Ubiquitin-like domain-containing protein from Paramecium is the target of the nanobody design described here.

Target sequence: MIIYGAFDKKFSNNRINMKPFQVDISPNSTIEELKILITLQFTNLSLEEFDILNSQGIRQREISSVQGLYQERQDVIQIFVANSSNLNAACCNLI

Starting nanobody sequence: DVQLVESGGGLVQPGGSLRLSCAASESTISGYRMAWYRQGPGEQRELVAVITPTGNAFYADSVKGRFTISRDNAKNMVYLLMSNLRPEDTAVYYCNRLNGEPWGQGTQVTVSS

A model of the two together, with the target as the first chain:
């Protein structure tokens, strides 16, 4: 399946050319695997610094299937790359 | 505190093959995503391959079809089989957990006629 990606307007990583992109991935793949493929396209993007948002802006869990990104009434599967909520969480403040 | 030692680098002619090894100690790798990175002269370190704990592999477009990442959890080892090597593959190669630290010393791969 082809997934269309863009960086959220508030995404902050000045080392990345934040242009729209595409990912070809199996419907049975996880969000984690989708994130791995995205990090392979953007050299300065770390897996831990971003989350995937669906077309409605909802953060996706890494164990979820990418098939869940499909919603009826959509012509394309759109995602957004956003700053990780874990970078702002107390559990990760030691970094 | 995992320690990672890369080996298997060397001088090879274009079109040649090398197998890199990564020996982990102090901690097991079996639950972690493992990766190979490389850093060419004057370049940023770049991710080239990832292998999940269950053995699913992912590659940068520049190496897809030429490189194969694998793991042996029982031996606490990660491998990178590089084939059809090109001069642009010349770099220091590093093994790590994906997004992990610290870095080992790496192993130099030089592809030159």
């Amino acid at each position: 399946m082809i997934i269309y990606g863009a960086f959220d307007k508030k995404f902050s990583n000045n080392r990345i050319n934040m242009k729209p992109f595409q990912v070809d991935i199996s419907p049975n793949s996880t969000i984690e695997e989708l994130k791995i493929l995205i990090t392979l396209q953007f050299t300065n993007l770390s897996l831990e610094e971003f989350d995937i948002l669906n077309s409605q802006g909802i953060r996706q869990r890494e164990i979820s299937s990418v098939q869940g990104l499909y919603q009826e009434r959509q012509d394309v599967i759109q995602i957004f790359v956003a700053n990780s909520s874990n970078l702002n969480a107390a559990c990760c403040n030691l970094i | 505190d995992v320690q990672l030692v890369e080996s298997g680098g060397g001088l090879v002619q274009p079109g040649g093959s090398l197998r890199l090894s990564c020996a982990a100690s102090e901690s097991t790798i079996s639950g972690y995503r493992m990766a190979w990175y490389r850093q060419g002269p004057g370049e940023q370190r770049e991710l080239v391959a990832v292998i999940t704990p269950t053995g699913n592999a992912f590659y940068a477009d520049s190496v897809k079809g030429r490189f194969t990442i694998s793991r042996d959890n029982a031996k606490n080892m990660v491998y990178l089989l590089m084939s059809n090597l090109r001069p642009e593959d010349t770099a220091v190669y590093y093994c790590n957990r994906l997004n992990g630290e610290p870095w080992g010393q790496g192993t130099q791969v030089t592809v030159s006629s």

All structures and binding effects reported here are computed predictions, and none has been checked by experiment. Residues are numbered sequentially along each chain.

The mutant p.Phe58Leu + p.Asn99His shows no predicted change in binding relative to the starting design. Residue 58 lies in CDR2 of the nanobody, where the original phenylalanine rests against Glu33, Ile36 and Leu37 of the target. Leucine touches the same residues, so one apolar side chain stands in for another. Residue 99 lies in CDR3. Its asparagine side chain hydrogen-bonds to the backbone of target Leu47 and sits near Glu48; histidine keeps that hydrogen bond and lies against Ser46 and Leu47. The likely reason for the level result is that both replacements preserve the character of the contacts they inherit. Neither is carried forward, and the starting design remains the best design so far.

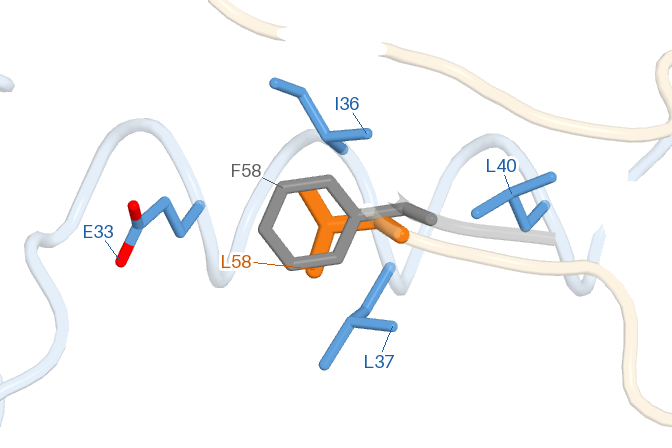
Close-up of p.Phe58Leu, with the old side chain in gray, the new one in orange and target residues Glu33, Ile36, Leu37 and Leu40 in blue. Each close-up shows one of several predicted models, with close polar atoms joined by dashes; some don't hold up in repeat predictions, and the text doesn't count them.

Combining p.Asn56Val + p.Phe58Leu, again in the starting design, is predicted to boost binding. Both residues belong to CDR2. Asn56 begins with a hydrogen bond to target Glu33; valine gives that up and lies against the same glutamate through apolar contact. Leu58 once more covers Glu33, Ile36 and Leu37, as phenylalanine did. A plausible reading is that a small apolar side chain at position 56 suits the edge of this largely greasy patch better than a polar amide, although the pair is not separated here and the credit stays shared. Both replacements are kept, and this mutant becomes the best design so far.

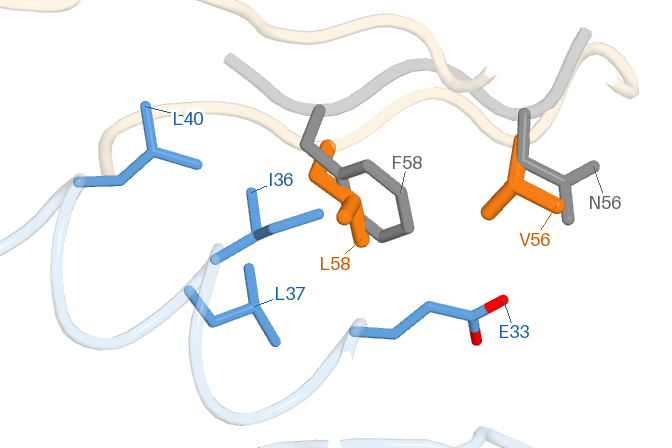
Close-up of p.Asn56Val and p.Phe58Leu, with target residues Glu33, Ile36, Leu37 and Leu40.

A large predicted loss follows from p.Arg33Lys + p.Asn99Ile. In the best design so far, Arg33 in CDR1 forms a salt bridge with target Glu32 and also contacts Leu47, while Asn99 in CDR3 rests against Ser46. The model does not place the mutant reliably, so the new contacts of Lys33 and Ile99 cannot be read. Lysine retains the positive charge, which suggests that charge alone may not replace what the larger, flatter end of arginine provides. Isoleucine also removes a polar group beside a serine, and the two effects cannot be told apart. Neither replacement is retained.

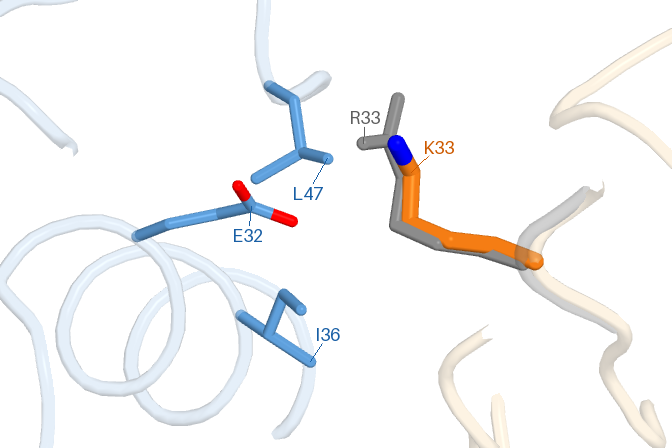
Close-up of p.Arg33Lys, with the mutant laid onto the earlier design's pose and target residues Glu32, Ile36 and Leu47 shown.

The mutant p.Val56Tyr + p.Leu58Met is predicted to diminish binding severely. Before the change, Val56 lies against target Glu33, and its CDR2 neighbor Leu58 covers Glu33, Ile36 and Leu37. No dependable position emerges for either new side chain. Tyrosine is much bulkier than valine and may not fit where the smaller residue did. Methionine is harder to fault: it is apolar and close to leucine in size, and the contacts do not show whether it contributes to the loss. The best design so far keeps Val56 and Leu58.

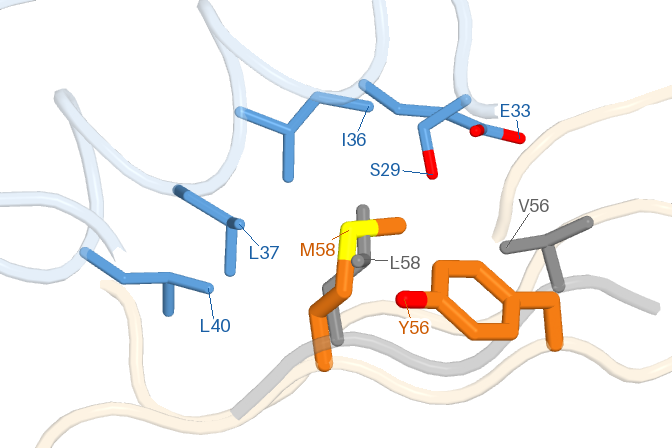
Close-up of p.Val56Tyr and p.Leu58Met, with target residues Ser29, Glu33, Ile36, Leu37 and Leu40.

With p.Leu58Tyr + p.Tyr59Arg, the prediction is again a large loss. Leu58 supplies the apolar contact with Glu33, Ile36 and Leu37 of the target, whereas Tyr59, next to it in CDR2, only grazes Leu37 and Leu40. The modelled interface of the mutant is too uncertain to assign contacts to Tyr58 or Arg59. Phenylalanine was acceptable at position 58 in the starting design, so an aromatic ring is not an obvious problem there. The added hydroxyl, the charge of arginine near leucines, or both may be what this greasy area disfavors. The replacements are dropped.

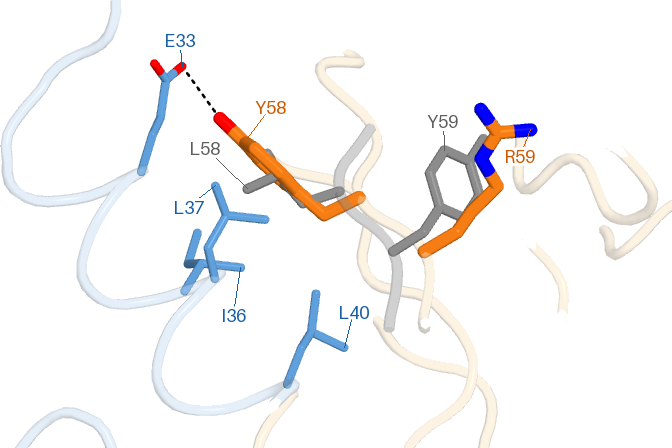
Close-up of p.Leu58Tyr and p.Tyr59Arg, with target residues Glu33, Ile36, Leu37 and Leu40.

Binding is predicted to improve with p.Pro53Thr + p.Tyr59Val. Both positions are in CDR2, but their own contacts hardly explain the gain. Residue 53 has no steady contact with the target as either proline or threonine, and Val59 makes the same glancing contact with target Leu37 and Leu40 that Tyr59 did. The visible difference is elsewhere: nanobody Arg33 now forms a salt bridge with target Glu62 in addition to the one with Glu32. That extra pairing of opposite charges may account for some of the improvement, though which replacement brings it about is unresolved. Thr53 and Val59 are both carried forward in the new best design so far.

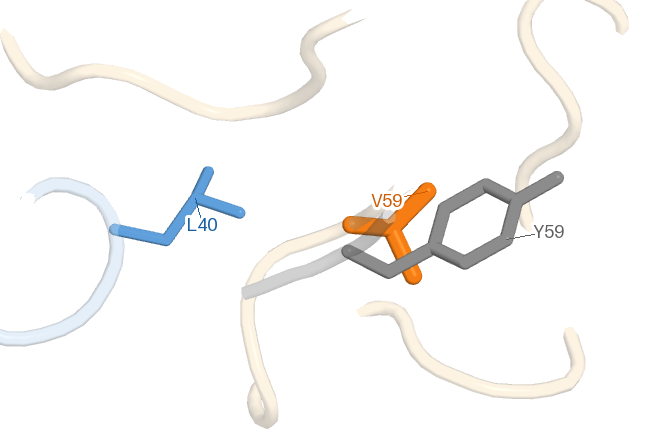
Close-up of p.Tyr59Val, with target residue Leu40.

For p.Val56Leu + p.Leu58Asn, binding is predicted to fall sharply. The best design so far has Val56 against target Glu33 and Leu58 spread over Glu33, Ile36 and Leu37. Neither new residue can be placed with confidence. Asparagine puts a polar amide where an apolar side chain had faced isoleucine and leucine, a poor match that probably contributes to the loss. Leucine at position 56 stays apolar and is only modestly larger than valine, so its share is unclear. Val56 and Leu58 stay in place.

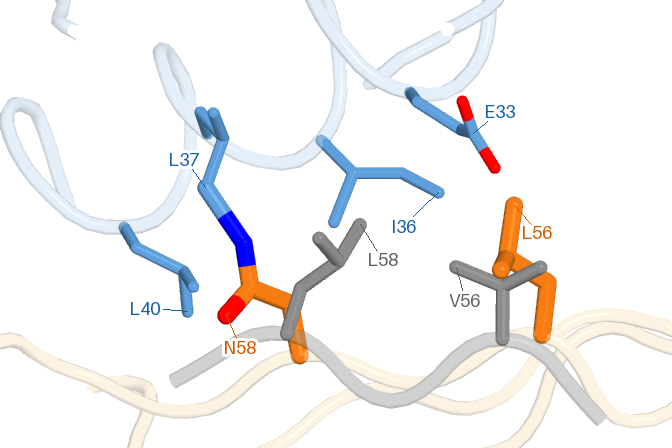
Close-up of p.Val56Leu and p.Leu58Asn, with target residues Glu33, Ile36, Leu37 and Leu40.

The paired replacements p.Arg33Met + p.Leu58Lys bring a large predicted loss. Arg33 contacts target Leu47 and forms salt bridges with Glu32 and Glu62; Leu58 covers Glu33, Ile36 and Leu37. No trustworthy arrangement of the mutant is found. Methionine can still offer apolar contact but cannot pair with the acidic residues, while lysine brings a charge to a mainly greasy patch. In effect, the charged and apolar roles are exchanged between two places that seem to need them as they were. Neither replacement is adopted.

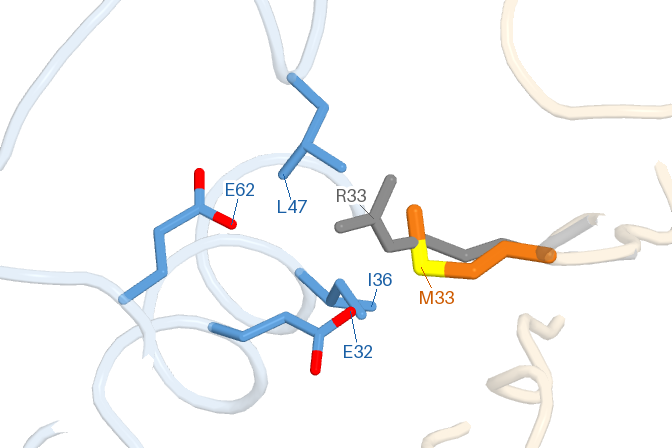
Close-up of p.Arg33Met, with the mutant laid onto the earlier design's pose and target residues Glu32, Ile36, Leu47 and Glu62 shown.

The mutant p.Arg33Phe + p.Asn99Phe is predicted to diminish binding by a wide margin. It alters CDR1 and CDR3 together. Arg33 supplies the salt bridges with target Glu32 and Glu62, and Asn99 touches Ser46 and hydrogen-bonds through its side chain to the backbone of Leu47. The contacts of the two phenylalanines cannot be determined from so uncertain a model. Phenylalanine can form neither a salt bridge nor a side-chain hydrogen bond of this kind, so losing polar partners at both positions is a reasonable explanation. The best design so far is unchanged.

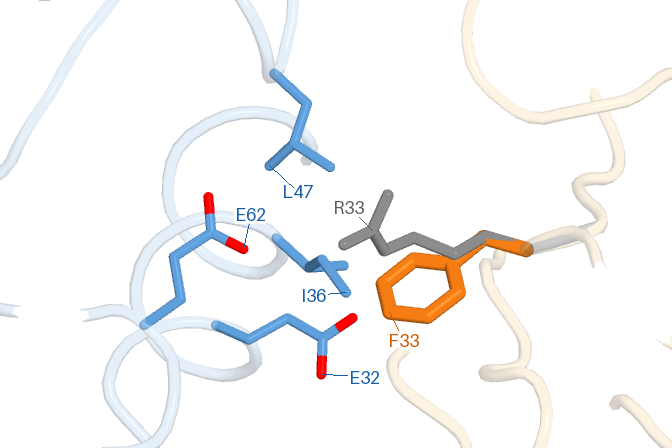
Close-up of p.Arg33Phe, with the mutant laid onto the earlier design's pose and target residues Glu32, Ile36, Leu47 and Glu62 shown.

Replacing two apolar residues, p.Leu58Ala + p.Leu98Tyr gives a large predicted loss. Leu58 in CDR2 rests on Glu33, Ile36 and Leu37 of the target, and Leu98 in CDR3 rests on Leu47. After the change, the model settles on no convincing placement. Alanine is probably too short to fill the space that leucine occupied. Tyrosine adds both bulk and a hydroxyl beside Leu47, but its separate effect is hidden by the change at position 58. Both leucines are retained.

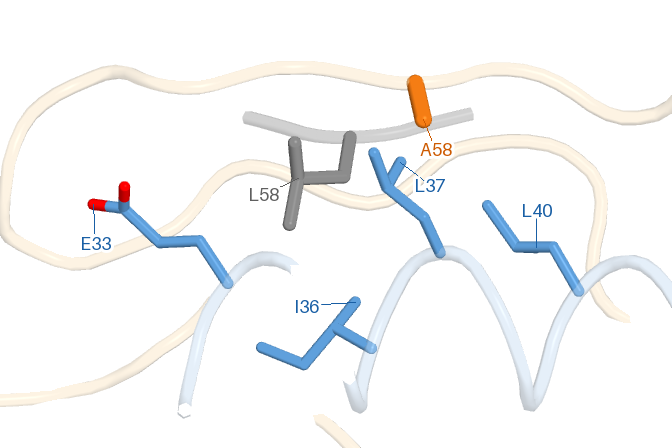
Close-up of p.Leu58Ala, with target residues Glu33, Ile36, Leu37 and Leu40.

Binding is also predicted to drop heavily in p.Leu58Ala + p.Val59Gln. Here the alanine replacement has a different partner, within CDR2. Leu58 again gives up its place against target Glu33, Ile36 and Leu37, and Val59 gives up its light contact with Leu37 and Leu40. The new side chains have no reliable position. Since alanine accompanies a severe loss in both of its pairings, the shortened side chain at position 58 is a likely contributor, but polar glutamine near the leucines may matter too. The design continues with Leu58 and Val59.

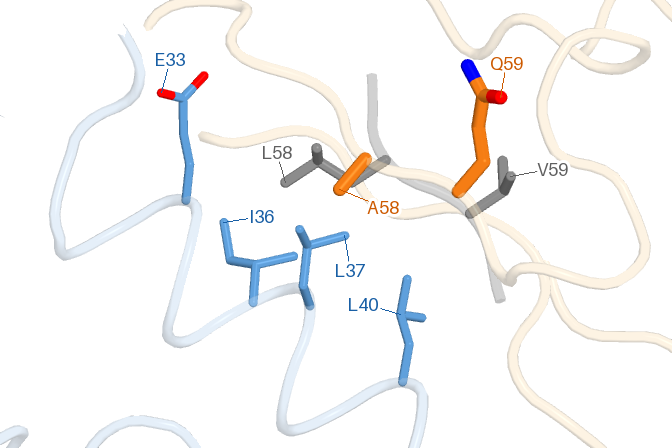
Close-up of p.Leu58Ala and p.Val59Gln, with target residues Glu33, Ile36, Leu37 and Leu40.

The outcome for p.Thr52Ser + p.Asn99Asp is a large predicted loss. Thr52 in CDR2 makes only slight contact with target Ile36, and serine is a slightly smaller residue that keeps the hydroxyl. Asn99 in CDR3 lies against Ser46 and hydrogen-bonds to the backbone of Leu47. How the mutant would engage the target is not clear from the model. Aspartate is close to asparagine in size but negatively charged, and repulsion from the acidic target surface, with Glu48 nearby, offers one possible reason. Thr52 and Asn99 remain.

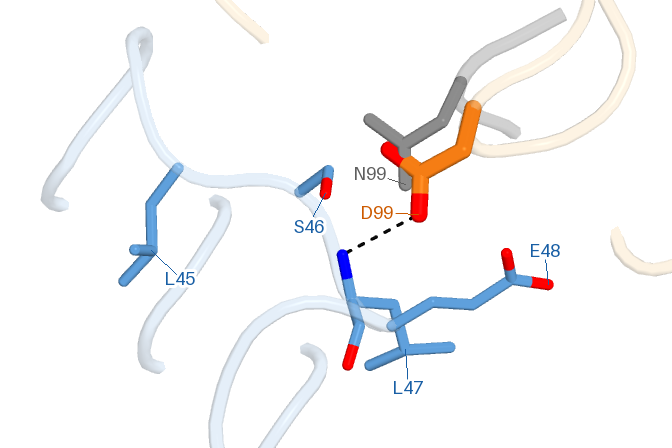
Close-up of p.Asn99Asp, with target residues Leu45, Ser46, Leu47 and Glu48.

The mutant p.Arg33Tyr + p.Leu98Ile is predicted to bind far less well than the best design so far. Arg33 provides salt bridges with target Glu32 and Glu62 and shares contact with Leu47 with Leu98. The modelled complex loses its definition, leaving the positions of Tyr33 and Ile98 open. Tyrosine has a polar hydroxyl but no positive charge to offer the glutamates, which probably hurts. Isoleucine matches leucine in size and greasiness while differing in shape, so its part in the result cannot be judged here. Both replacements are discarded.

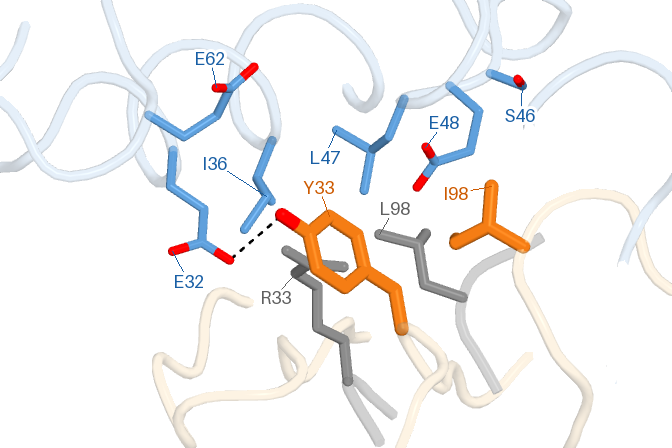
Close-up of p.Arg33Tyr and p.Leu98Ile, with target residues Glu32, Ile36, Ser46, Leu47, Glu48 and Glu62.

Tyrosine at position 33 appears again in p.Arg33Tyr + p.Leu58Asp, and a large loss is predicted. The salt bridges from Arg33 to target Glu32 and Glu62 depend on a positive charge that tyrosine lacks. At position 58, leucine's apolar contact with Ile36 and Leu37 gives way to a negatively charged side chain, which is also likely to be repelled by neighboring Glu33. The model offers no firm contacts for either new residue, and the effects of the two replacements are not separated. Arg33 and Leu58 are kept.

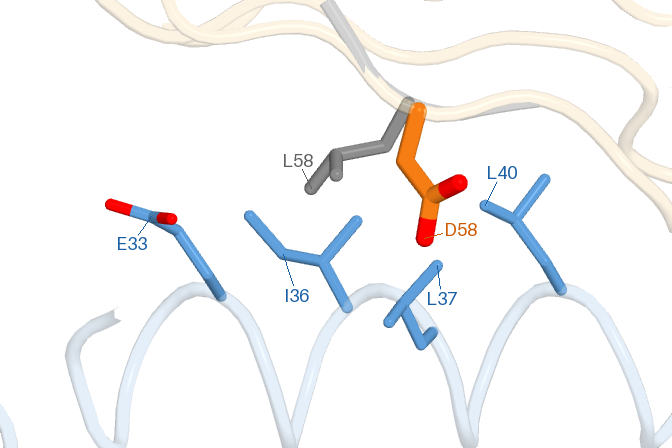
Close-up of p.Leu58Asp, with the mutant laid onto the earlier design's pose and target residues Glu33, Ile36, Leu37 and Leu40 shown.

Conservative as it looks, p.Arg33Lys + p.Leu98Ile is predicted to diminish binding strongly. Lysine preserves the positive charge facing target Glu32 and Glu62, and isoleucine preserves an apolar side chain near Leu47. Even so, no well-supported interface is modelled. As with the earlier lysine mutant, the result hints that arginine's larger end group, able to make more polar contacts, is hard to replace. The change from leucine to isoleucine could also contribute. The best design so far stands.

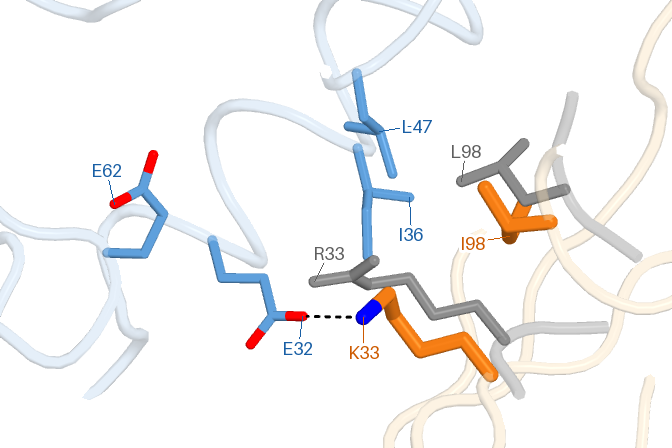
Close-up of p.Arg33Lys and p.Leu98Ile, with target residues Glu32, Ile36, Leu47 and Glu62.

In CDR3, p.Asn99His + p.Glu101Thr yields a predicted gain. Asn99 lies against target Ser46 and hydrogen-bonds to the backbone of Leu47. His99 preserves that hydrogen bond and reaches Thr39 and Leu47 as well as Ser46, so its larger ring may simply cover more of the surface. Residue 101 has no steady contact with the target either as glutamate or as threonine. The same histidine made no predicted difference when paired with p.Phe58Leu in the starting design, so the gain cannot be assigned to it alone. His99 and Thr101 are both incorporated into the new best design so far.

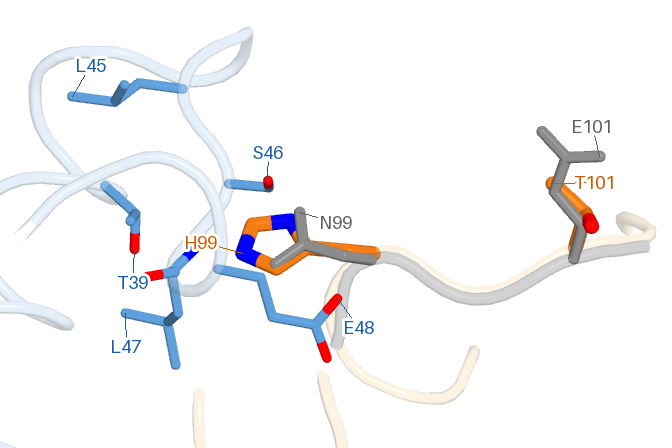
Close-up of p.Asn99His and p.Glu101Thr, with target residues Thr39, Leu45, Ser46, Leu47 and Glu48.

The mutant p.Thr28Ser + p.Tyr32Asp leaves predicted binding essentially unchanged. Both residues are in CDR1, and neither has a steady contact with the target before or after replacement. Serine is a small change from threonine; aspartate is a much larger change from tyrosine, in both size and charge. Their distance from the interface probably explains why even the second has little effect. Neither is carried forward.

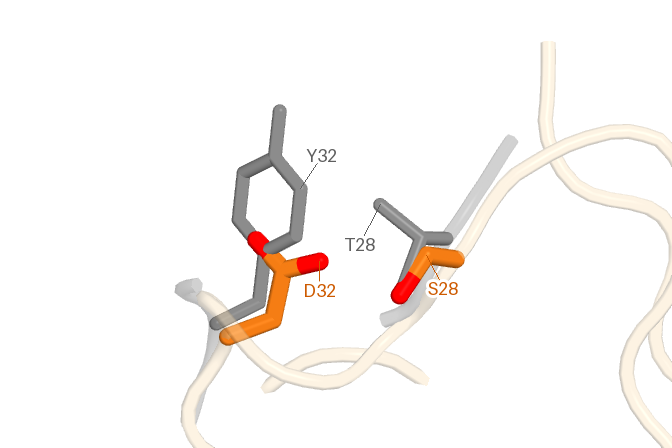
Close-up of p.Thr28Ser and p.Tyr32Asp, with no target residue close enough to be drawn.

The overall best design therefore carries p.Pro53Thr, p.Asn56Val, p.Phe58Leu, p.Tyr59Val, p.Asn99His and p.Glu101Thr. It is predicted to bind far better than the starting design, with moderate confidence in its modelled interface.

Final nanobody sequence: DVQLVESGGGLVQPGGSLRLSCAASESTISGYRMAWYRQGPGEQRELVAVITTTGVALVADSVKGRFTISRDNAKNMVYLLMSNLRPEDTAVYYCNRLHGTPWGQGTQVTVSS

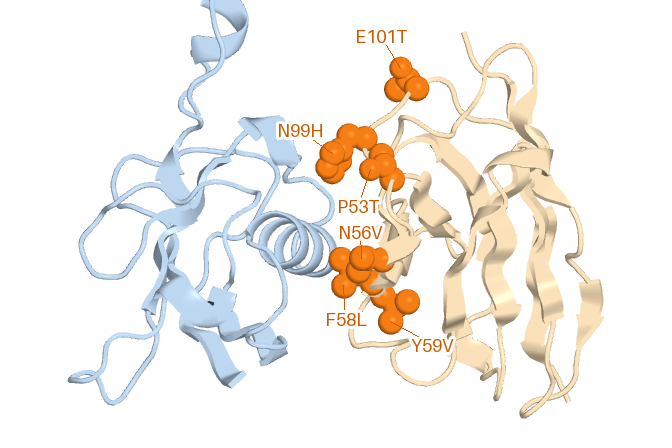
The whole final complex, with the target in pale blue, the nanobody in pale orange and the side chains that differ from the start as orange spheres.

The predictions favor a binder that joins an apolar CDR2 surface to a positive charge from CDR1 and a polar contact from CDR3. Arginine at position 33 faces Glu32 and Glu62 of the target. Lysine, methionine, phenylalanine and tyrosine all accompany large losses there, though always beside a second replacement. At position 58, leucine suits Glu33, Ile36 and Leu37, and phenylalanine is also tolerated. Short, polar or charged side chains are best avoided, and even methionine is doubtful. Valine is favored at position 56; tyrosine and leucine fare badly there, but only in mutants that also disturb position 58.

Position 99 needs a side chain that can hydrogen-bond to the backbone of Leu47. Asparagine and histidine both do so, while isoleucine, phenylalanine and aspartate appear only in mutants with large losses. Leucine at position 98 is the safer choice against Leu47, although its replacements are never tested alone. Valine at position 59 is acceptable at the edge of the leucine patch, where arginine and glutamine are risky. Nanobody Leu47 and Val50 add apolar contact with the target's helices, and the backbone of Leu47 hydrogen-bonds to Thr43, but neither position is varied, so their importance remains an inference. Residues without target contact deserve less attention, with the caution that positions 53 and 101 changed in mutants that improved.